User: A loop tryptophan, flanked by aspartate and isoleucine, marks this site on aminoglycoside-2''-adenylyltransferase. The binder is a nanobody, numbered sequentially.

Target: MKMDNKNFATLNEQSKSQLLVLSEIKEIFTTLQEPFWMRGGWAIDFLLGRITRRHNDIDLVAWAYRRKEIERALVEAGYELKPVSELQTDFCKNGIDVQFCFLNRNDDGQIIGNGIPDWIWREDALPTQLFELYGLSVCVMSPHQLLEEKEVYEQIGRTPRVKDVESKKLLRKIIDDLVK

Starting binder: EVQLVESGGGVVQPGGSLRLSCAASGFAFDKAIMYWYRQAAGIERELIASIDFLGEINYVDSVKGRFTISRDNSENTMYLQMNSLRAEDTGLYYCAKIKINLSVVSTISDRIHPVWGQGTLVTVSS

What do the comparisons rest on?

Reply: Structures and binding outcomes alike are predictions, with no experiment behind them.

User: Does it hurt or help to put arginine in place of Lys31, asparagine in place of Lys97 and valine in place of Ile108?

Reply: It helps predicted binding, so this variant becomes the parent sequence. In CDR1, Arg31 keeps the salt bridge to target Glu86 and adds contact with Gly115. In CDR3, Val108 gains a backbone hydrogen bond to target Gln155. These gains may outweigh position 97's lost bridge to target Asp118.

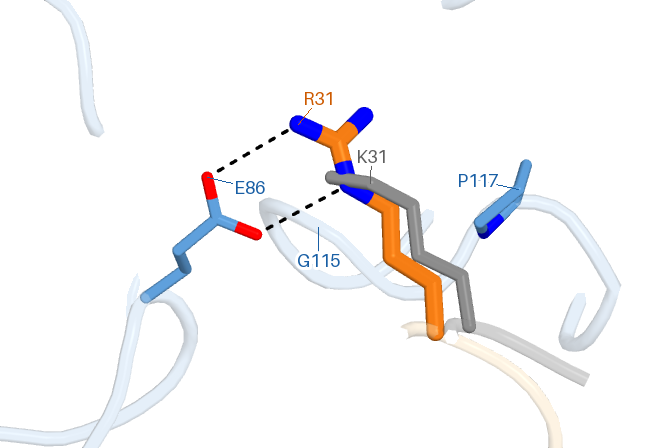
Arginine (orange) in place of Lys31 (gray), with target Glu86, Gly115 and Pro117 (blue). Here and below, any dashes link polar atoms that lie close in one sampled model; a bond that most other predictions lack is treated as absent in the text.

User: If the parent sequence acquires methionine in place of Tyr35 and proline in place of Ser103, which way does binding move?

Reply: Sharply downward, by prediction. No reliable pose emerges, so contacts cannot explain it. Proline removes the hydroxyl available to target Gln110 and might distort CDR3.

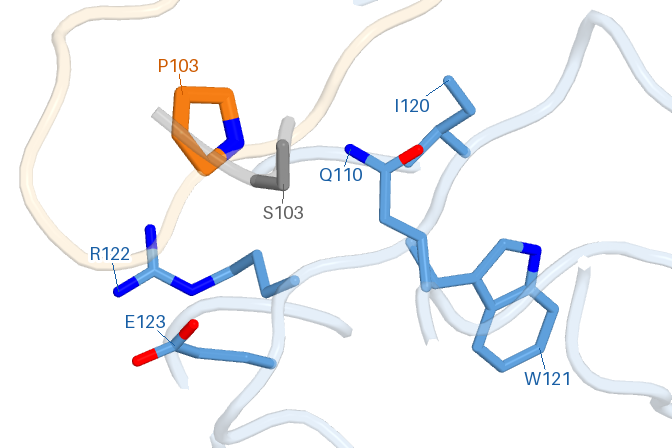
Proline in place of Ser103, with target Gln110 and Ile120 through Glu123.

User: Is the interaction reinforced by methionine in place of Tyr35 and lysine in place of Asn97?

Reply: Yes, in the model, and both carry forward. Lys97 restores the bridge to target Asp118, while Met35, like tyrosine, rests against target Ile156. Binder Ser50 gains a hydrogen bond to that isoleucine's backbone. Methionine's acceptability here points to proline as the earlier problem.

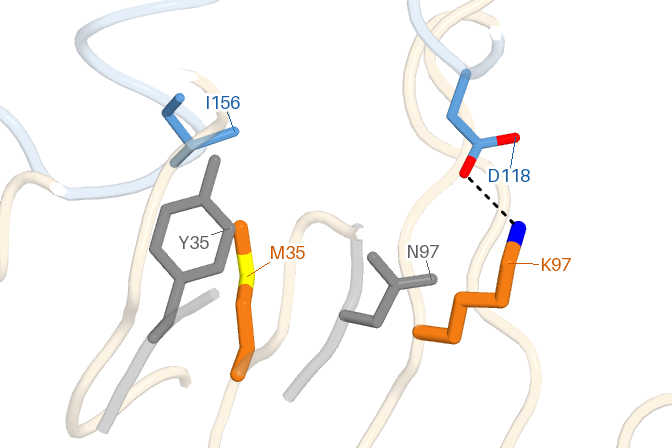
Methionine in place of Tyr35 and lysine in place of Asn97, with target Asp118 and Ile156.

User: Do serine in place of Ala32 and lysine in place of Asn58 hurt or help?

Reply: They hurt predicted binding. Position 32 still only grazes target Asp118. In CDR2, Lys58 keeps contact with target Gly157 and reaches Arg158, where neighboring positive charges may be unfavorable.

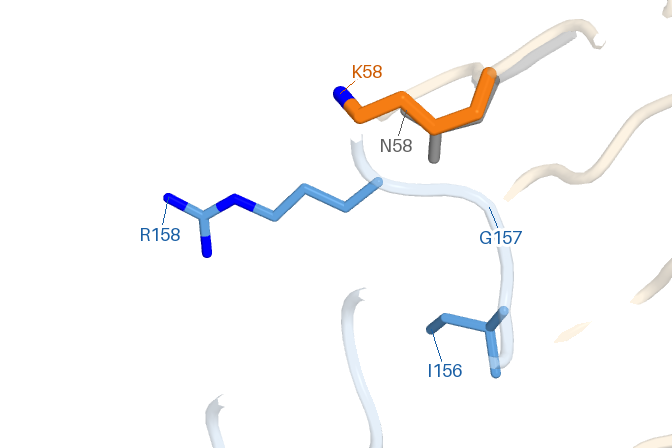
Lysine in place of Asn58, with target Ile156, Gly157 and Arg158.

User: Where does binding go with leucine in place of Ser50 and glutamate in place of Asn58?

Reply: Downward, the predictions say. Glu58 pairs with target Arg158 and hydrogen-bonds to Thr159, but Leu50 trades serine's bond to the target Ile156 backbone for packing. Losing that polar partner may cost more than the new bridge returns.

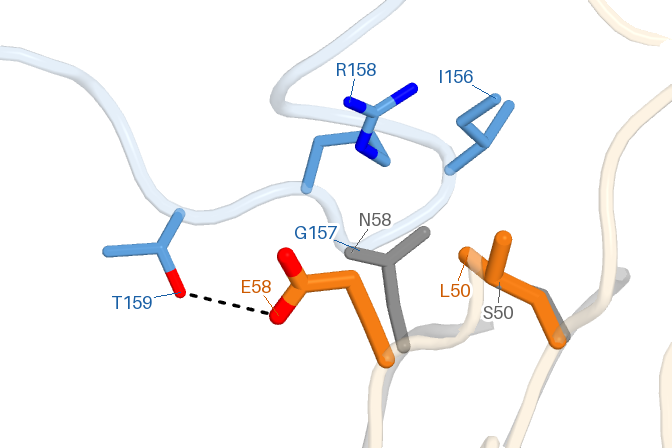
Glutamate in place of Asn58 and leucine in place of Ser50, with target Ile156 through Thr159.

User: Do tyrosine in place of Asn58 and methionine in place of Asn101 reinforce the interaction?

Reply: Yes, reinforcement is predicted, and this becomes the parent sequence. Tyr58 spreads across target Ile156, Gly157 and Arg158, where asparagine meets only the glycine, plausibly because a flat ring suits that surface. Met101 keeps the contact with target Ile120. Further along CDR3, Ser103 releases target Gln110, and Ser103 and Val104 gain backbone hydrogen bonds to target Arg122 and Glu123. Neither change alone can be credited.

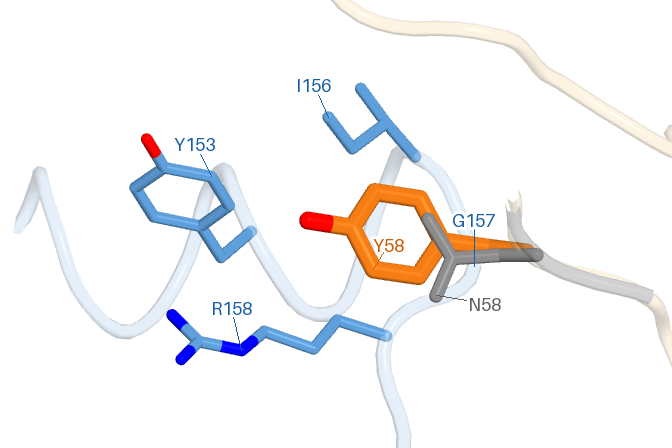
Tyrosine in place of Asn58, with target Tyr153 and Ile156 through Arg158.

User: Does binding gain or suffer from lysine in place of Tyr58 and isoleucine in place of Val104?

Reply: Modelled binding suffers. Of the ring's three target contacts, Lys58 retains only Gly157. Ile104 keeps its backbone bond and adds packing against target Glu123, so the missing ring is the likelier cause.

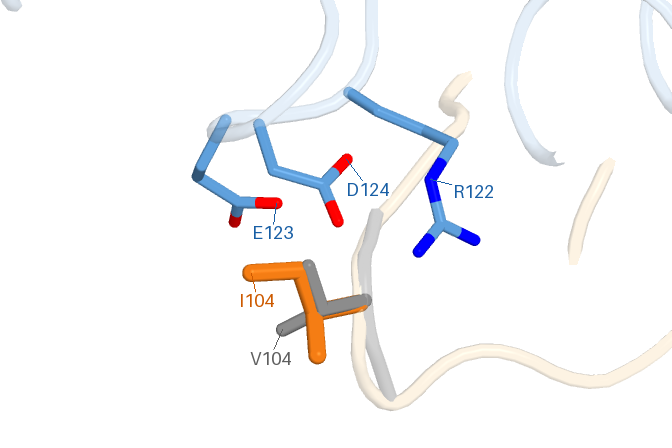
Isoleucine in place of Val104, with target Arg122, Glu123 and Asp124.

User: Suppose the parent sequence takes asparagine in place of Tyr58 and arginine in place of Ser103. Which way then?

Reply: Binding is expected to fall. Asn58 loses target Ile156, while Arg103 merely preserves the backbone bond to target Arg122. New salt bridges from binder Asp52 and Glu56 to target Arg158 apparently do not compensate.

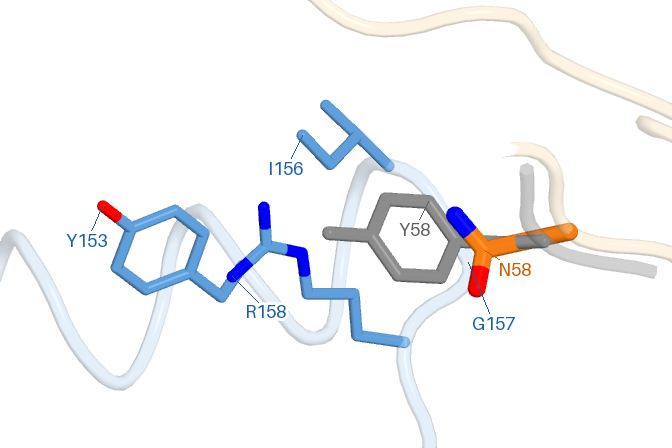
Asparagine in place of Tyr58, with target Tyr153 and Ile156 through Arg158.

User: Is the interface strengthened by arginine in place of Leu102, tyrosine in place of Ser103 and isoleucine in place of Val104?

Reply: No, it is predicted to be greatly undermined. Leu102 pairs backbones with target Ile120 and nestles against Trp121, Arg122 and Glu148. Arg102 keeps only target Arg122, whose like charge probably repels it. Binder positions 103 and 104 lose all stable contact.

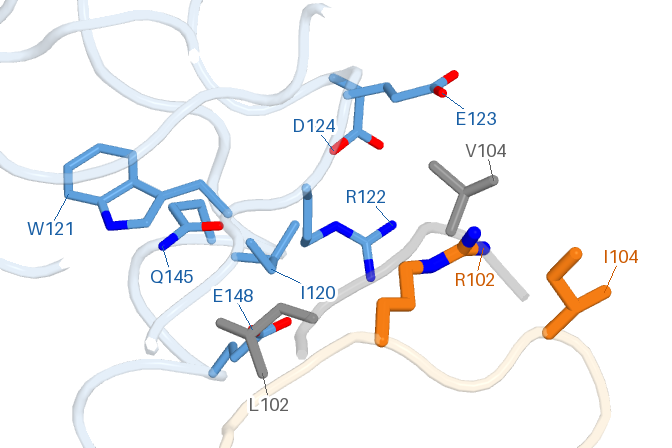
Arginine in place of Leu102 and isoleucine in place of Val104, with target Ile120 through Asp124 and Glu148.

User: Do tryptophan in place of Phe53, tyrosine in place of Ile100 and glutamate in place of Val104 help or hurt?

Reply: They hurt computed binding badly. Trp53 leaves target Leu87 and reaches Val152 and Tyr153. Tyr100 keeps its backbone bonds but loses target Trp119. Glu104 loses the bond to target Glu123 and sits near negatively charged Asp124. Both bulk and repulsion may contribute.

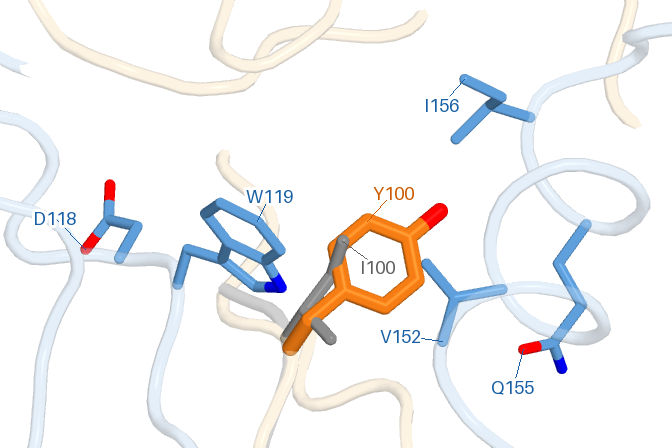
Tyrosine in place of Ile100, with target Asp118, Trp119, Val152 and Ile156.

User: With histidine in place of Ala32 and arginine in place of Ser50, where does binding head?

Reply: Downward, in the model. His32 gains a hydrogen bond to target Asp118, and Arg50 still bonds to the target Ile156 backbone. Binder Tyr58 loses target Arg158, but the contacts do not clearly explain the decline.

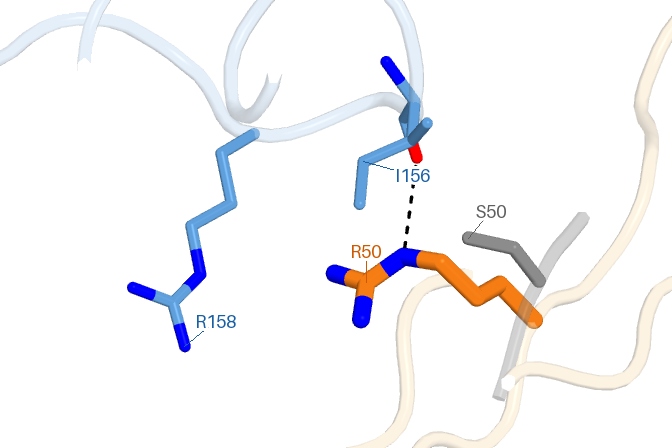
Arginine in place of Ser50, with target Ile156 and Arg158.

User: Do valine in place of Leu54, arginine in place of Lys97 and isoleucine in place of Val108 reinforce binding?

Reply: No, predicted binding stays about level, and the parent sequence stands. Position 54 has no lasting contact either way, Arg97 preserves the bridge to target Asp118, and Ile108 keeps the backbone bond to target Gln155. These conservative changes seem tolerated despite some lost contacts elsewhere.

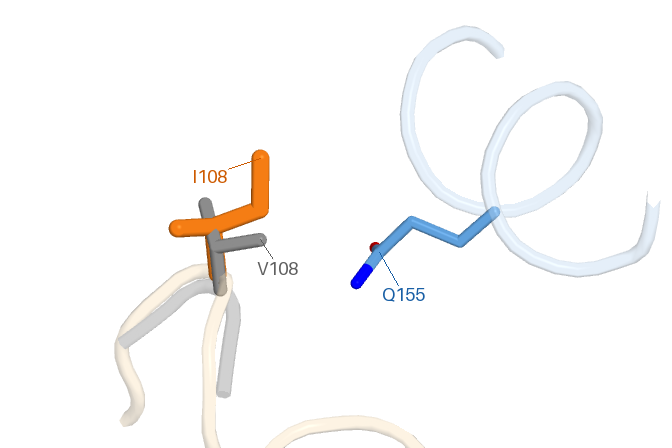
Isoleucine in place of Val108, with target Gln155.

User: Does it hurt or help to have threonine in place of Ile98 and aspartate in place of Lys99?

Reply: It is predicted to hurt severely. In the parent sequence, Ile98 only brushes target Asp118, while Lys99 lies against Asp118 and Ile120. An aspartate there might be repelled, but the variant yields no dependable structure to check.

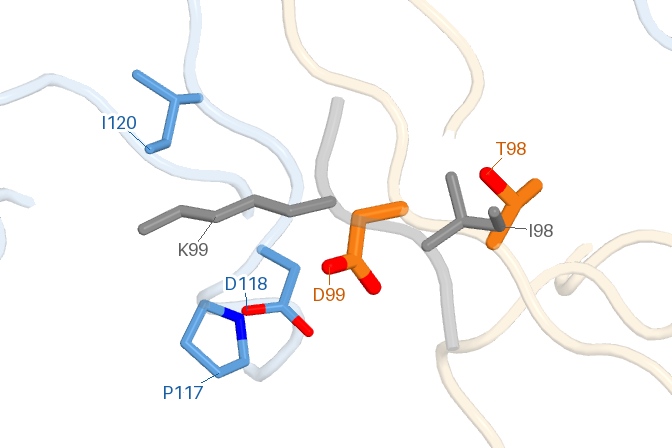
Aspartate in place of Lys99 and threonine in place of Ile98, with target Pro117, Asp118 and Ile120.

User: Which direction follows from lysine in place of Tyr58 and asparagine in place of Met101?

Reply: Steeply downward, as computed. Lys58 scarcely reaches target Arg158. Asn101 still touches target Ile120, but binder positions 103 and 104 lose their backbone bonds. Those bonds appear with Met101 and survive other changes at 58, suggesting that methionine helps seat the loop.

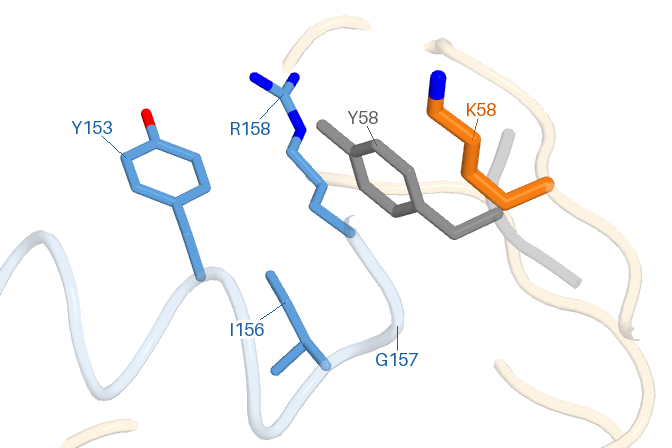
Lysine in place of Tyr58, with target Tyr153 and Ile156 through Arg158.

User: Is the interaction reinforced by phenylalanine in place of Tyr58 and glutamine in place of Arg111?

Reply: No, it is expected to weaken. Gln111 hydrogen-bonds to target Glu148 but forfeits arginine's salt bridges to Glu148 and Glu151 on the helix. Phe58 touches only target Gly157, so tyrosine's hydroxyl may matter too.

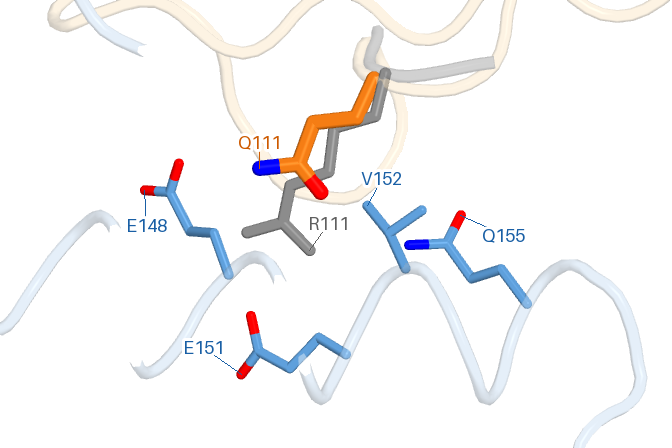
Glutamine in place of Arg111, with target Glu148, Glu151, Val152 and Gln155.

User: Which design comes out best, and what does this target want?

Reply: The variant carrying Arg31, Met35, Tyr58, Met101 and Val108, with Lys97 restored, has a confidently modelled interface and far better predicted binding than the start.

Its sequence: EVQLVESGGGVVQPGGSLRLSCAASGFAFDRAIMMWYRQAAGIERELIASIDFLGEIYYVDSVKGRFTISRDNSENTMYLQMNSLRAEDTGLYYCAKIKIMLSVVSTVSDRIHPVWGQGTLVTVSS

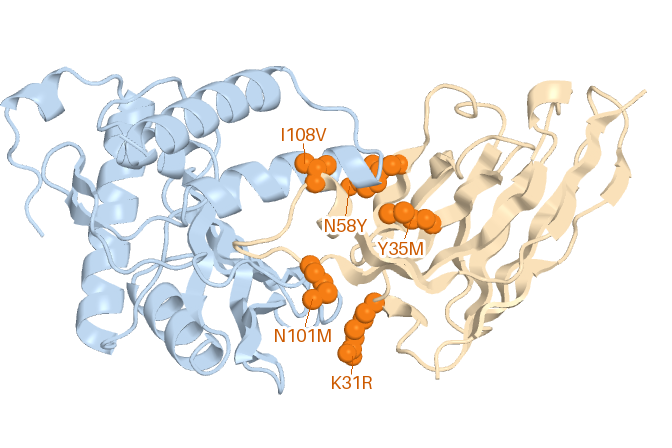
The whole complex, with the target pale blue, the binder pale orange and side chains that differ from the start as orange spheres.

The predictions favor a CDR3 whose backbone bonds along the target loop from Asp118 to Glu123, with hydrophobic side chains at binder positions 100, 101, 102 and 104. They favor positive charges at binder positions 31, 97 and 111, facing target Glu86, Asp118 and the Glu148 and Glu151 pair, respectively. Binder Phe53 covers target Leu87, Ile116 and Trp119, while binder Met35, small polar Ser50 and aromatic Tyr58 surround target Ile156.

Because the changes come in groups, individual liabilities are inferred. The predictions disfavor binders with proline at 103, aspartate at 99, arginine at 102, glutamate at 104, larger residues at 50, 53 or 100, or loss of Tyr58 or Arg111. Extra salt bridges to target Arg158 do not ensure better predicted binding.